Learning binder design from a nanobody against a hotdog fold thioesterase

The target is a hotdog fold thioesterase from Erythrobacteraceae: MGLRMLDQHMNYRDMAHGGVLSTFADVAMSWQVHASEDPPLPVSTITLAVNFLAPARLGDWLVADMRIDRLGKRVAYCSGHILRGEEVLATATASFAVIRRI

The starting nanobody, numbered sequentially rather than by an antibody scheme, is: QVQLQESGGGLVQAGDSLRLSCAASGRTFSINAMGWFRQAPGKEREFVAASGRNTYYADSVKGRFTISRNNAKNTVYLQMNSLKPEDTAVYYCVAAQMFLSIGGIEIFIAPYWGQGTQVTVSS

Folding the sequences together gives this model.
């Protein structure tokens, strides 16, 4: 498993670094596009912008509330939030290259 | 699209048991985790239990609640024993296409939610 590096994402107060939330946002939005079609639609990230509003902490249970704003032939655009309960921890926007094999 | 239908809620006395069920239908091949959240009046929705590669429980329900799945039926169950008035809430089923854990922080990705089932525990 390639997860033995994950403990390096925690800060000295058991709070997640911004990189953890950025990874969650990137994966959540790319997965939204990937899973929007059958067979799945491969994508790669072009841009990712994240605003960090509050830290995530060890033991938090989060929800990614993401949407596809536009699914074009070559580019998809997404936005959304990472939430703990009703609290927004991060807002995000992203664009993805869409890889179609016809 | 995935549709979730909860059942099994009701009114019970403290110390009683209930079993909740949630059946998923539709494009269920994309579901990799199922679980339960709950929301008491005037409070935020909170995590209860999840079943994916591993099983997870909120500290407040450990030892009293048991989550289980029947993958062939795309159904998740929550056995709730030793119910307390504090367990009174609307219980929502959740199904997720992906579940990630990084640094002890858990996230549900692309979740689908049920409509909820009321559990009321009187003293």
């Amino acid at each position: 498993m390639g997860l033995r590096m994950l403990d390096q994402h925690m800060n000295y107060r058991d709070m997640a670094h911004g990189g953890v939330l950025s990874t969650f946002a990137d994966v959540a939005m790319s997965w939204q596009v990937h899973a929007s079609e059958d067979p799945p639609l491969p994508v790669s990230t072009i841009t990712l912008a994240v605003n960090f509003l509050a830290p995530a902490r060890l033991g938090d249970w989060l929800v990614a509330d993401m949407r596809i704003d536009r699914l074009g032939k070559r580019v998809a655009y997404c936005s959304g939030h990472i939430l703990r309960g009703e609290e927004v921890l991060a807002t995000a926007t992203a664009s993805f290259a869409v890889i179609r094999r016809i | 699209q995935v549709q979730l239908q909860e059942s099994g809620g009701g009114l019970v006395q403290a110390g009683d048991s209930l079993r909740l069920s949630c059946a998923a239908s539709g494009r269920t091949f994309s579901i990799n985790a199922m679980g339960w959240f709950r929301q008491a009046p005037g409070k935020e929705r909170e995590f209860v239990a999840a079943s994916g590669r591993n099983t997870y429980y909120a500290d407040s329900v450990k030892g009293r609640f048991t989550i289980s799945r029947n993958n062939a039926k795309n159904t998740v169950y929550l056995q709730m024993n030793s119910l307390k008035p504090e367990d009174t809430a609307v219980y929502y089923c959740v199904a997720a296409q992906m579940f990630l854990s990084i640094g002890g922080i858990e996230i549900f990705i692309a979740p689908y939610w049920g409509q909820g089932t009321q559990v009321t525990v009187s003293s």

All structures and binding effects described here are computed predictions, and none has been measured.

Round 1 tries G104I/F108I in the binder's CDR3 loop. G104 makes a backbone hydrogen bond with target G59, while F108 rests on target W61 and pairs its backbone with target L62 and A64. Are these swaps likely to harm binding?

Prediction: Yes, likely harmful, so the starting nanobody remains the working design. The variant has no reliable modelled pose. Branched isoleucine may restrict a bend that glycine allows, or fit poorly at 108.

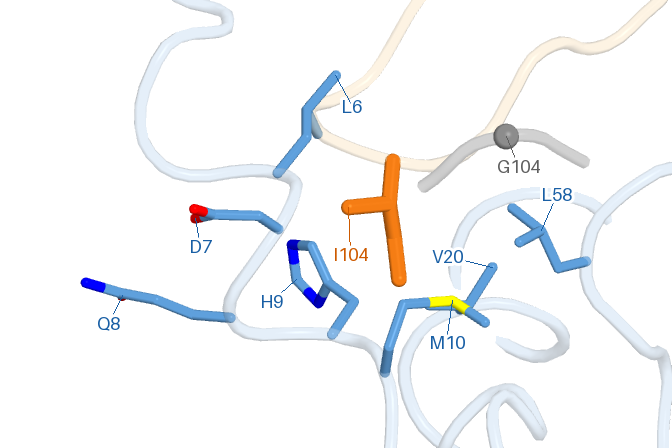
G104I overlaid on the earlier pose near target H9, M10, V20 and L58, with the old side chain gray, the new one orange and target residues blue. Throughout, dashed lines are the polar contacts of just the one model drawn; only those that persist from model to model count as bonds in the text.

Round 2 tries A50N/G104E. Binder A50, in CDR2, touches target W61, and binder G104 bonds to the backbone of target G59. How is binding affected?

Prediction: Negatively. The binder cannot be placed with confidence, leaving no contacts to explain why. Both swaps put larger, polar residues where small ones may fit better.

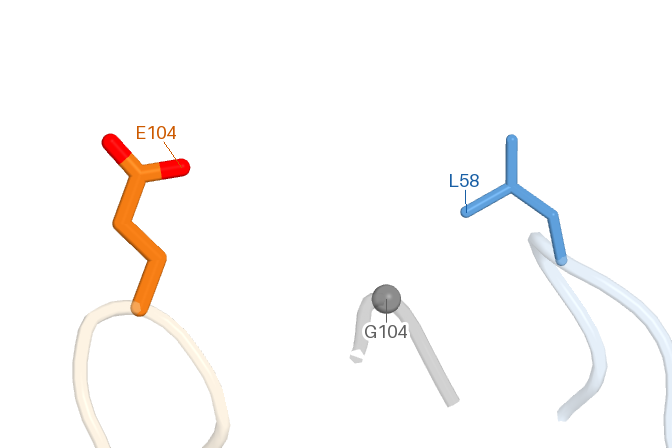
G104E overlaid on the earlier pose beside target L58.

Round 3 tries E106V/I107T. Binder E106 touches target W61 and pairs with the backbone of target D60 and L62. Binder I107 nestles among target F24, L62, V63, A64 and I82. Could the swaps cost the binder some grip?

Prediction: Yes, the grip loosens, and the pose is uncertain. Burying threonine's hydroxyl among nonpolar residues could be costly, though valine may also contribute.

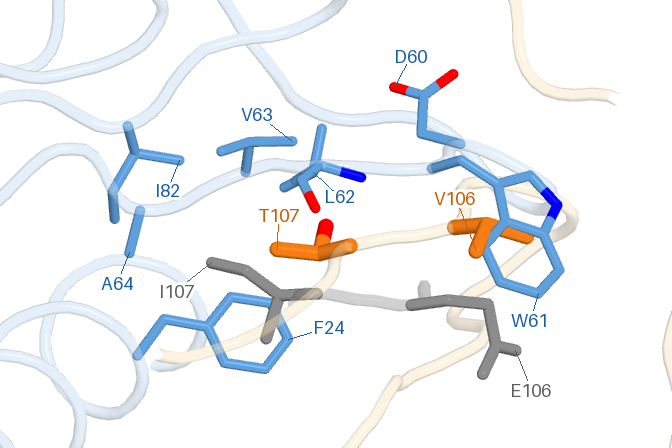
E106V/I107T overlaid on the earlier pose among target F24, W61, L62 and I82.

Round 4 tries M98I/G103V in CDR3. Binder M98 lies against target W31, while binder G103 only grazes target L58. Is this pair likely to hurt binding?

Prediction: Yes, likely harmful. No dependable pose emerges. Both new side chains branch close to the backbone, which might hinder the loop from taking its binding shape.

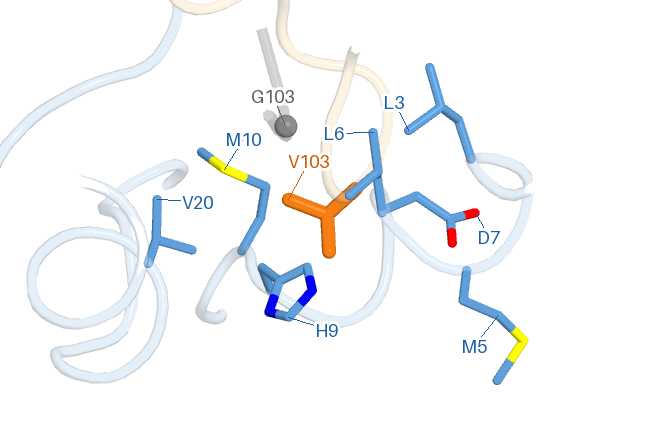
G103V overlaid on the earlier pose near target M5, L6, M10 and V20.

Round 5 tries Q97H/M98E. Both binder residues lean on target W31, and Q97 also hydrogen-bonds to it. How does binding respond?

Prediction: It hardly changes, and the swaps are not kept. H97 touches target W31 and A35 without the hydrogen bond, and E98 only brushes W31. Elsewhere, binder R27 bonds to the backbone of target S36, and binder A110 meets target Q32. These gains may offset the losses.

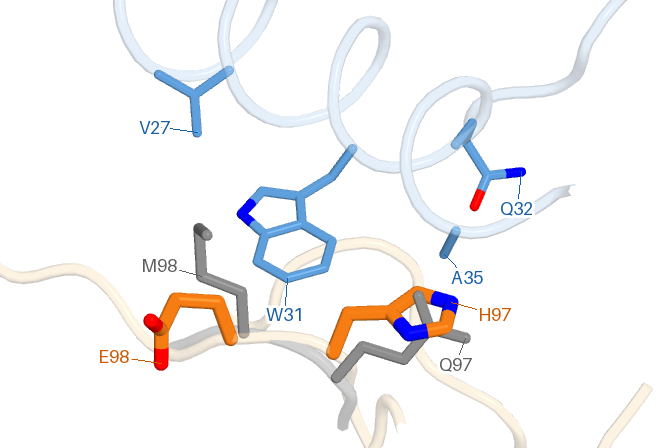
Q97H/M98E beside target V27, W31, Q32 and A35.

Round 6 tries E106W/I107V. Binder E106 lies on target W61, with backbone bonds to target D60 and L62, and binder I107 reaches the nonpolar patch spanning target F24, L62 to A64, and I82. Could this weaken the binder's hold?

Prediction: No, the hold tightens, and this becomes the working design. W106 keeps the backbone bonds and the W61 contact, while V107 retains the patch except for I82. Tryptophan may suit its aromatic neighbor better than glutamate does, and valine, unlike threonine, is wholly nonpolar. Neither swap can be credited alone.

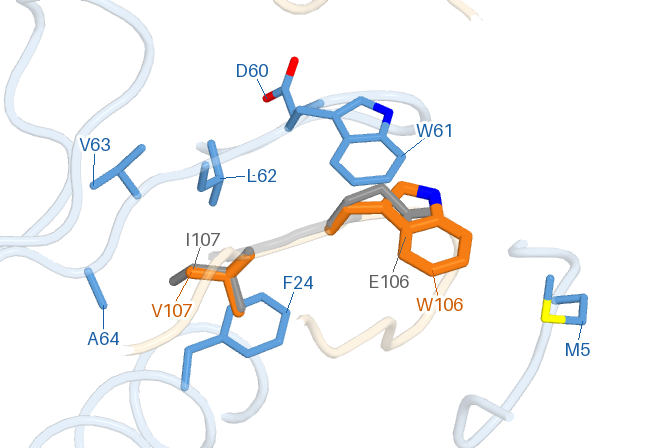
E106W/I107V among target F24, D60, W61, L62 and V63.

Round 7 tries A50M/S101H. Binder A50 touches target W61, whereas S101, in CDR3, has no lasting partner on the target. Are the swaps likely to be harmful?

Prediction: No, likely neutral, and the working design stands. Neither new residue holds a steady target contact, although binder I105 now touches target D60. This suggests that the contact from position 50 is dispensable.

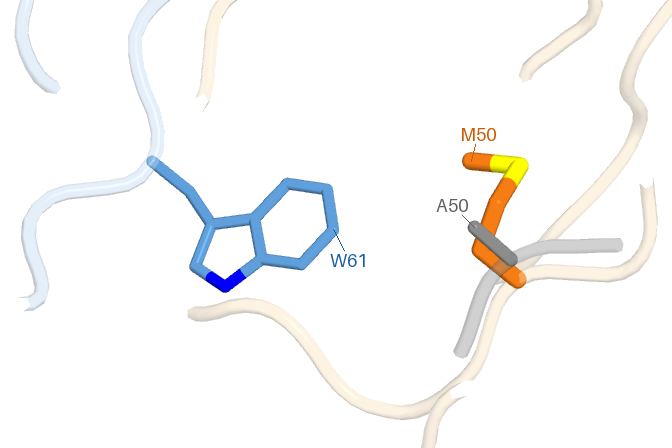
A50M shown with target W61.

Round 8 tries F99I/I109K in CDR3. Binder F99 sits against target W61, and binder I109 against A28 and W31 on a target helix. What happens to binding?

Prediction: It weakens. With no trustworthy pose, the cause is open. Lysine would bring a charge to a nonpolar surface, and isoleucine may be a poor substitute for the ring at 99.

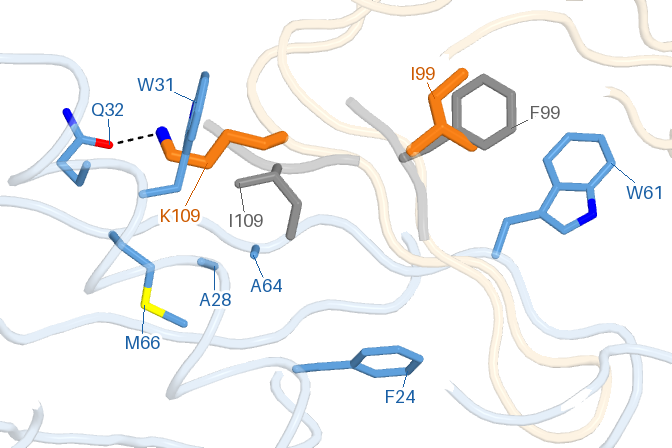
F99I/I109K near target A28, W31 and W61.

Round 9 tries R27H/I105N. Binder R27, in CDR1, skims target D38. Binder I105 tucks among target F24, A56, R57 and L62. Could the binder lose some grip?

Prediction: Yes, the grip loosens, and the binder's placement is unresolved. Polar asparagine in a largely greasy pocket is a plausible cause, although R27H cannot be ruled out.

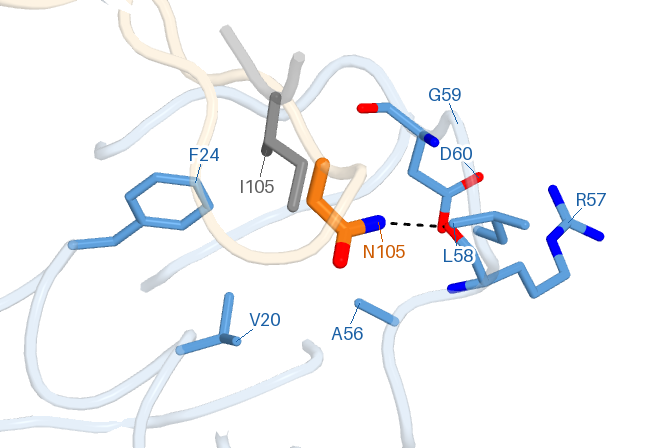
I105N among target F24, A56, R57 and L58.

Round 10 tries F99T/I109W, returning to binder F99 on target W61 and binder I109 on target A28 and W31. Is this likely to damage binding?

Prediction: Yes, likely very harmful. No convincing pose is found. Threonine removes an aromatic contact, and tryptophan may be too bulky against the helix. As in round 8, both positions change together, so either could be the sensitive one.

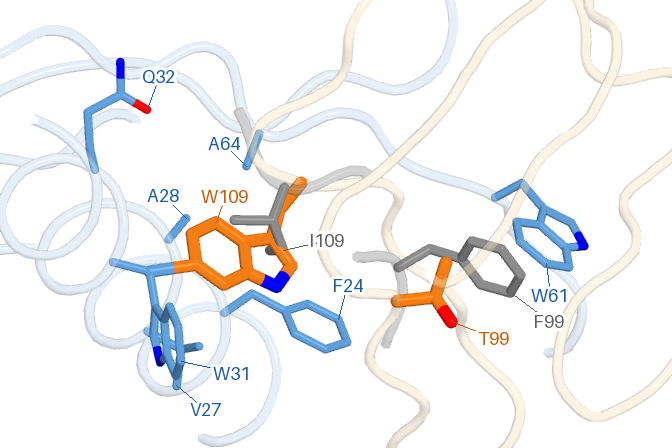
F99T/I109W near target V27, A28, W31 and W61.

Round 11 tries P111V alone. Binder P111, near the end of CDR3, touches V63 on a target strand. How is binding affected?

Prediction: Positively, by a large margin, and V111 joins the working design. Valine still touches target V63, and binder framework residue Q39 gains a hydrogen bond to target E86. Proline's ring constrains the backbone, whereas valine favors an extended shape, so the swap may let the binder settle more comfortably along the strand.

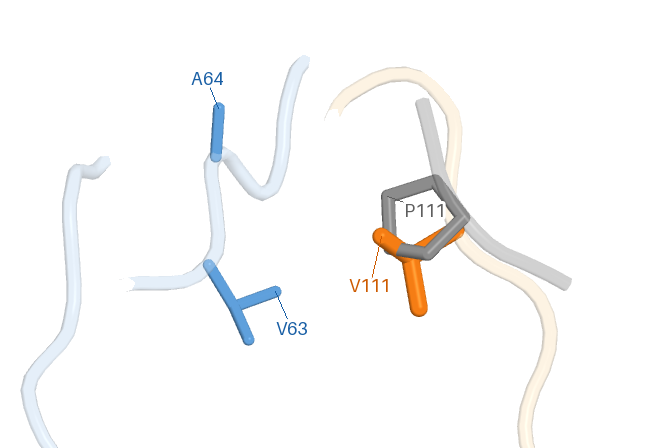
P111V beside target V63 and A64.

Round 12 tries W106Q/V111P. Binder W106 rests on target W61 and pairs with the backbone of target D60 and L62, while binder V111 meets target V63. Could these swaps cost some grip?

Prediction: Yes, the grip loosens sharply. Both positions keep their contacts, and Q106 adds a hydrogen bond to W61. Binder L100 gains target V27, while binder I105 loses target V20. Given round 11, the return of proline is the likelier cause.

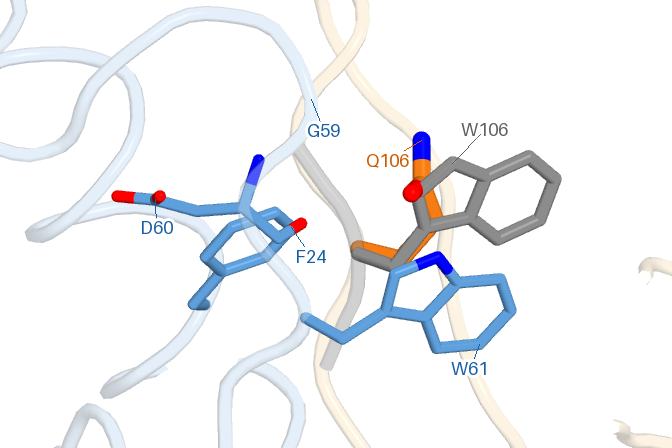
W106Q near target F24, G59, D60 and W61.

Round 13 tries I105H alone. In the working design, binder I105 is surrounded by target V20, F24, A56, R57 and L62. Is the swap likely to harm binding?

Prediction: Yes, likely severely harmful, and the pose becomes unreliable. This time the loss belongs to position 105 alone. Histidine's flat, polar ring probably suits the pocket poorly, which agrees with the result for the asparagine variant.

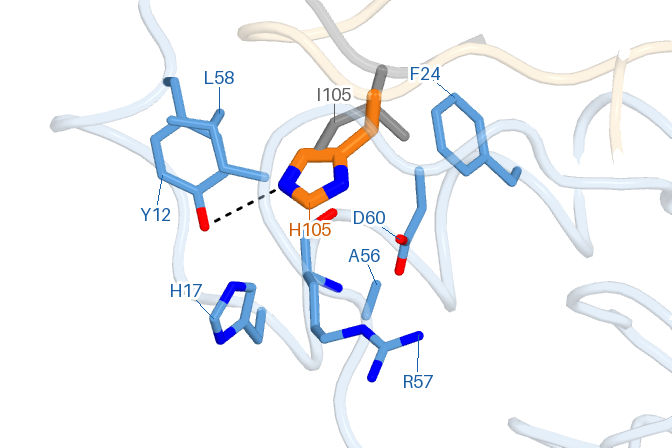
I105H among target F24, A56, R57 and L58.

Round 14 tries W106F/F108G. Both binder residues touch target W61 and bond to the nearby target backbone, and F108 also touches target V63. How does binding fare?

Prediction: It suffers. The backbone bonds survive and F106 still meets W61, but G108 has no side chain to pack. Binder Q97, L100 and I109 gain contacts with the target helix, while binder Q39, I105 and W113 lose target E86, V20 and V63, respectively. Glycine's flexibility may destabilize the paired strand, though the smaller ring at 106 could matter too.

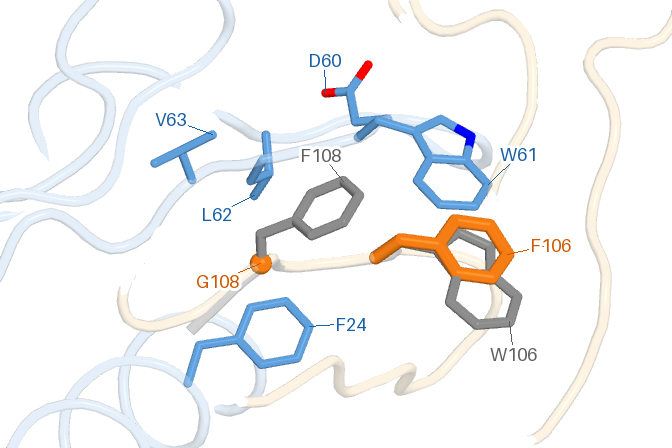
W106F/F108G along target D60, W61, L62 and V63.

Round 15 tries Y56E/L100V. Binder Y56, in CDR2, leans on target W61, and binder L100 on target F24. Could this pair loosen the binder's hold?

Prediction: Yes, it loosens greatly. E56 still touches W61, but V100 has no stable contact. Binder Q39 loses target E86, binder V107 loses target V63, and binder I105 trades target V20 for D60. Valine may be too short to reach the helix, and glutamate may be a poor replacement for an aromatic ring.

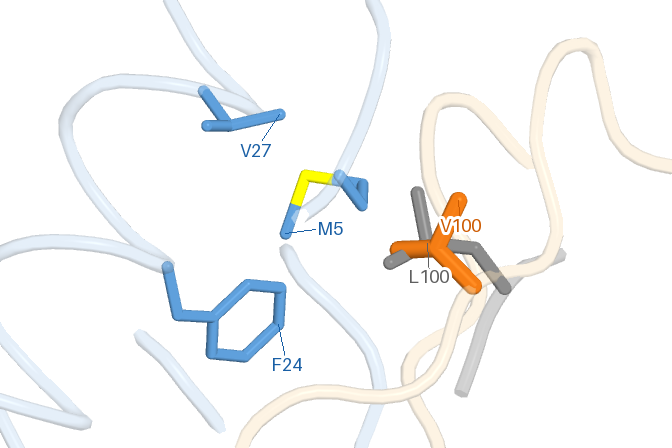
L100V near target M5, F24 and V27.

Round 16 tries F99W/I105F. Binder F99 touches target W61, and binder I105 fills the pocket of target V20, F24, A56, R57 and L62. Are larger side chains here likely to hurt binding?

Prediction: Yes, likely very harmful. W99 keeps W61, F105 exchanges target L62 for L58, and binder Q97, L100 and I109 gain helix contacts. These contacts do not explain the drop, though crowding by either new ring is possible.

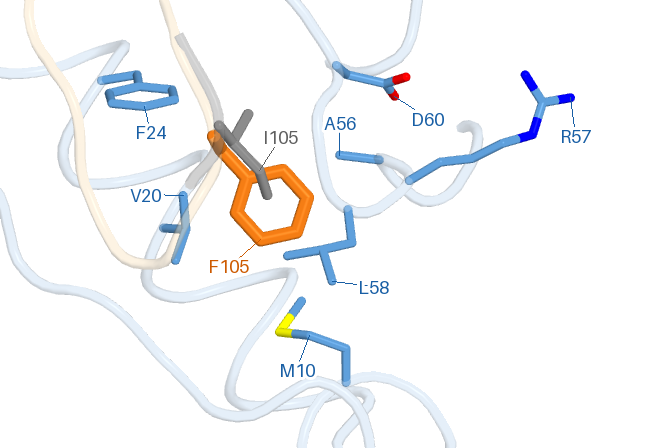
I105F among target V20, F24, A56, R57 and L58.

Round 17 tries W106Q/F108L. Binder W106 and F108 both touch target W61 and together pair with the backbone of target D60, L62 and A64. F108 also meets target V63. How is binding affected?

Prediction: Positively, and both swaps enter the working design. Q106 keeps its contacts and hydrogen-bonds to W61, while L108 retains only the backbone bonds. Binder Q97 bonds to target W31, binder I109 packs against it, and binder L100 reaches target V27. Round 14 gains those helix contacts too, so the difference may lie in glutamine's extra bond, or in leucine supporting a strand better than glycine. Unlike round 12, this variant also keeps V111.

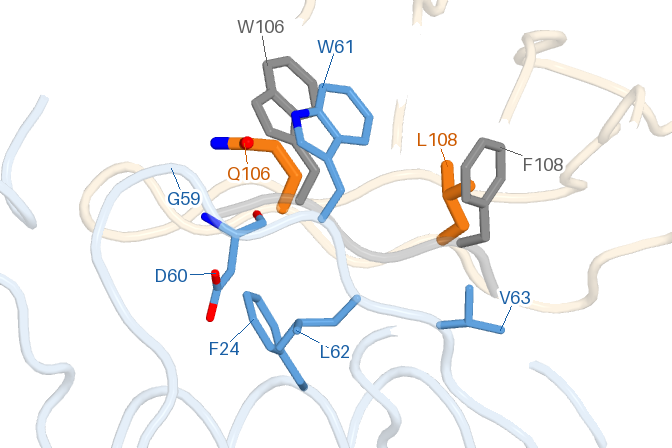
W106Q/F108L along target D60, W61, L62 and V63.

Round 18 tries Y56F/V111M. Binder Y56 rests against target W61, and binder V111 against target V63. Could the swaps cost the binder some grip?

Prediction: Yes, a great deal. Both new residues keep those partners, and binder L108 now touches W61, so the contacts offer no explanation. Tyrosine's hydroxyl or valine's compact, branched shape may matter.

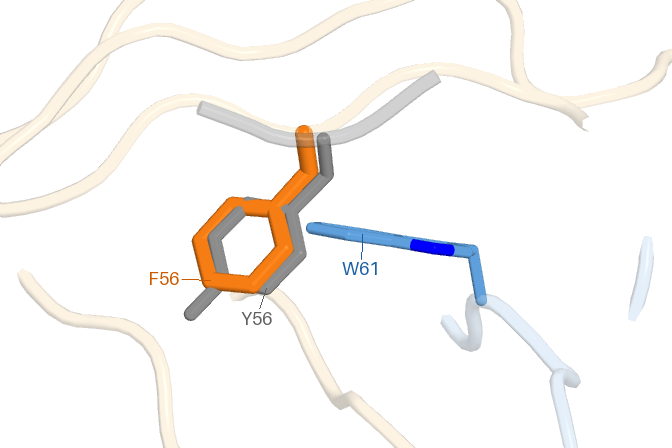
Y56F beside target W61.

Round 19 tries L100K/V111L. Binder L100 lies across target F24 and V27, and binder V111 touches target V63. Is this likely to be harmful?

Prediction: Yes, likely very harmful, and the variant has no credible pose. Lysine would put a charge against a greasy helix face, and leucine may fit less well than valine at 111. Their effects cannot be separated.

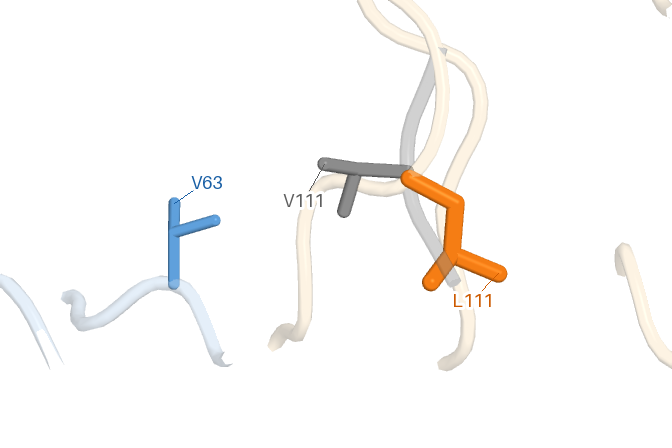
V111L overlaid on the earlier pose beside target V63.

The best design overall comes from round 17. It carries E106Q/I107V/F108L/P111V relative to the start and is predicted to bind far better, with a confidently modelled interface.

Its sequence is: QVQLQESGGGLVQAGDSLRLSCAASGRTFSINAMGWFRQAPGKEREFVAASGRNTYYADSVKGRFTISRNNAKNTVYLQMNSLKPEDTAVYYCVAAQMFLSIGGIQVLIAVYWGQGTQVTVSS

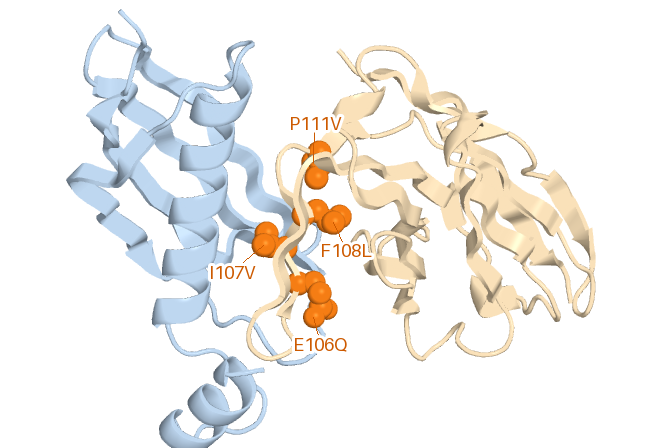
The whole final complex, with the target pale blue, the binder pale orange and side chains that differ from the start as orange spheres.

The predictions favor a binder whose CDR3 runs alongside the target's strand, with backbone hydrogen bonds from binder positions 104, 106 and 108 to target G59, D60, L62 and A64. The favored combination is glycine at 104, glutamine at 106, nonpolar valine at 107 and leucine at 108. Valine at 111, against target V63, is the one gain traced to a single swap.

Around that pairing, the models favor nonpolar side chains of fitting size. Binder L100, I102, I105 and V107 gather around target F24, with the clearest evidence for isoleucine at 105. Binder Q97, M98 and I109 meet target W31, and the rings of binder F47, Y56 and F99 surround target W61. Glutamines at binder positions 39, 97 and 106 add hydrogen bonds to target E86, W31 and W61, respectively.

The predictions argue most directly against histidine at 105 and proline at 111. More tentatively, because the evidence comes from paired swaps, they disfavor replacing the glycines at 103 and 104 or the aromatics at 56 and 99, putting polar or charged residues at 100, 105, 107 or 109, shortening 100, using glycine at 108, and adding bulk at 105, 109 or 111.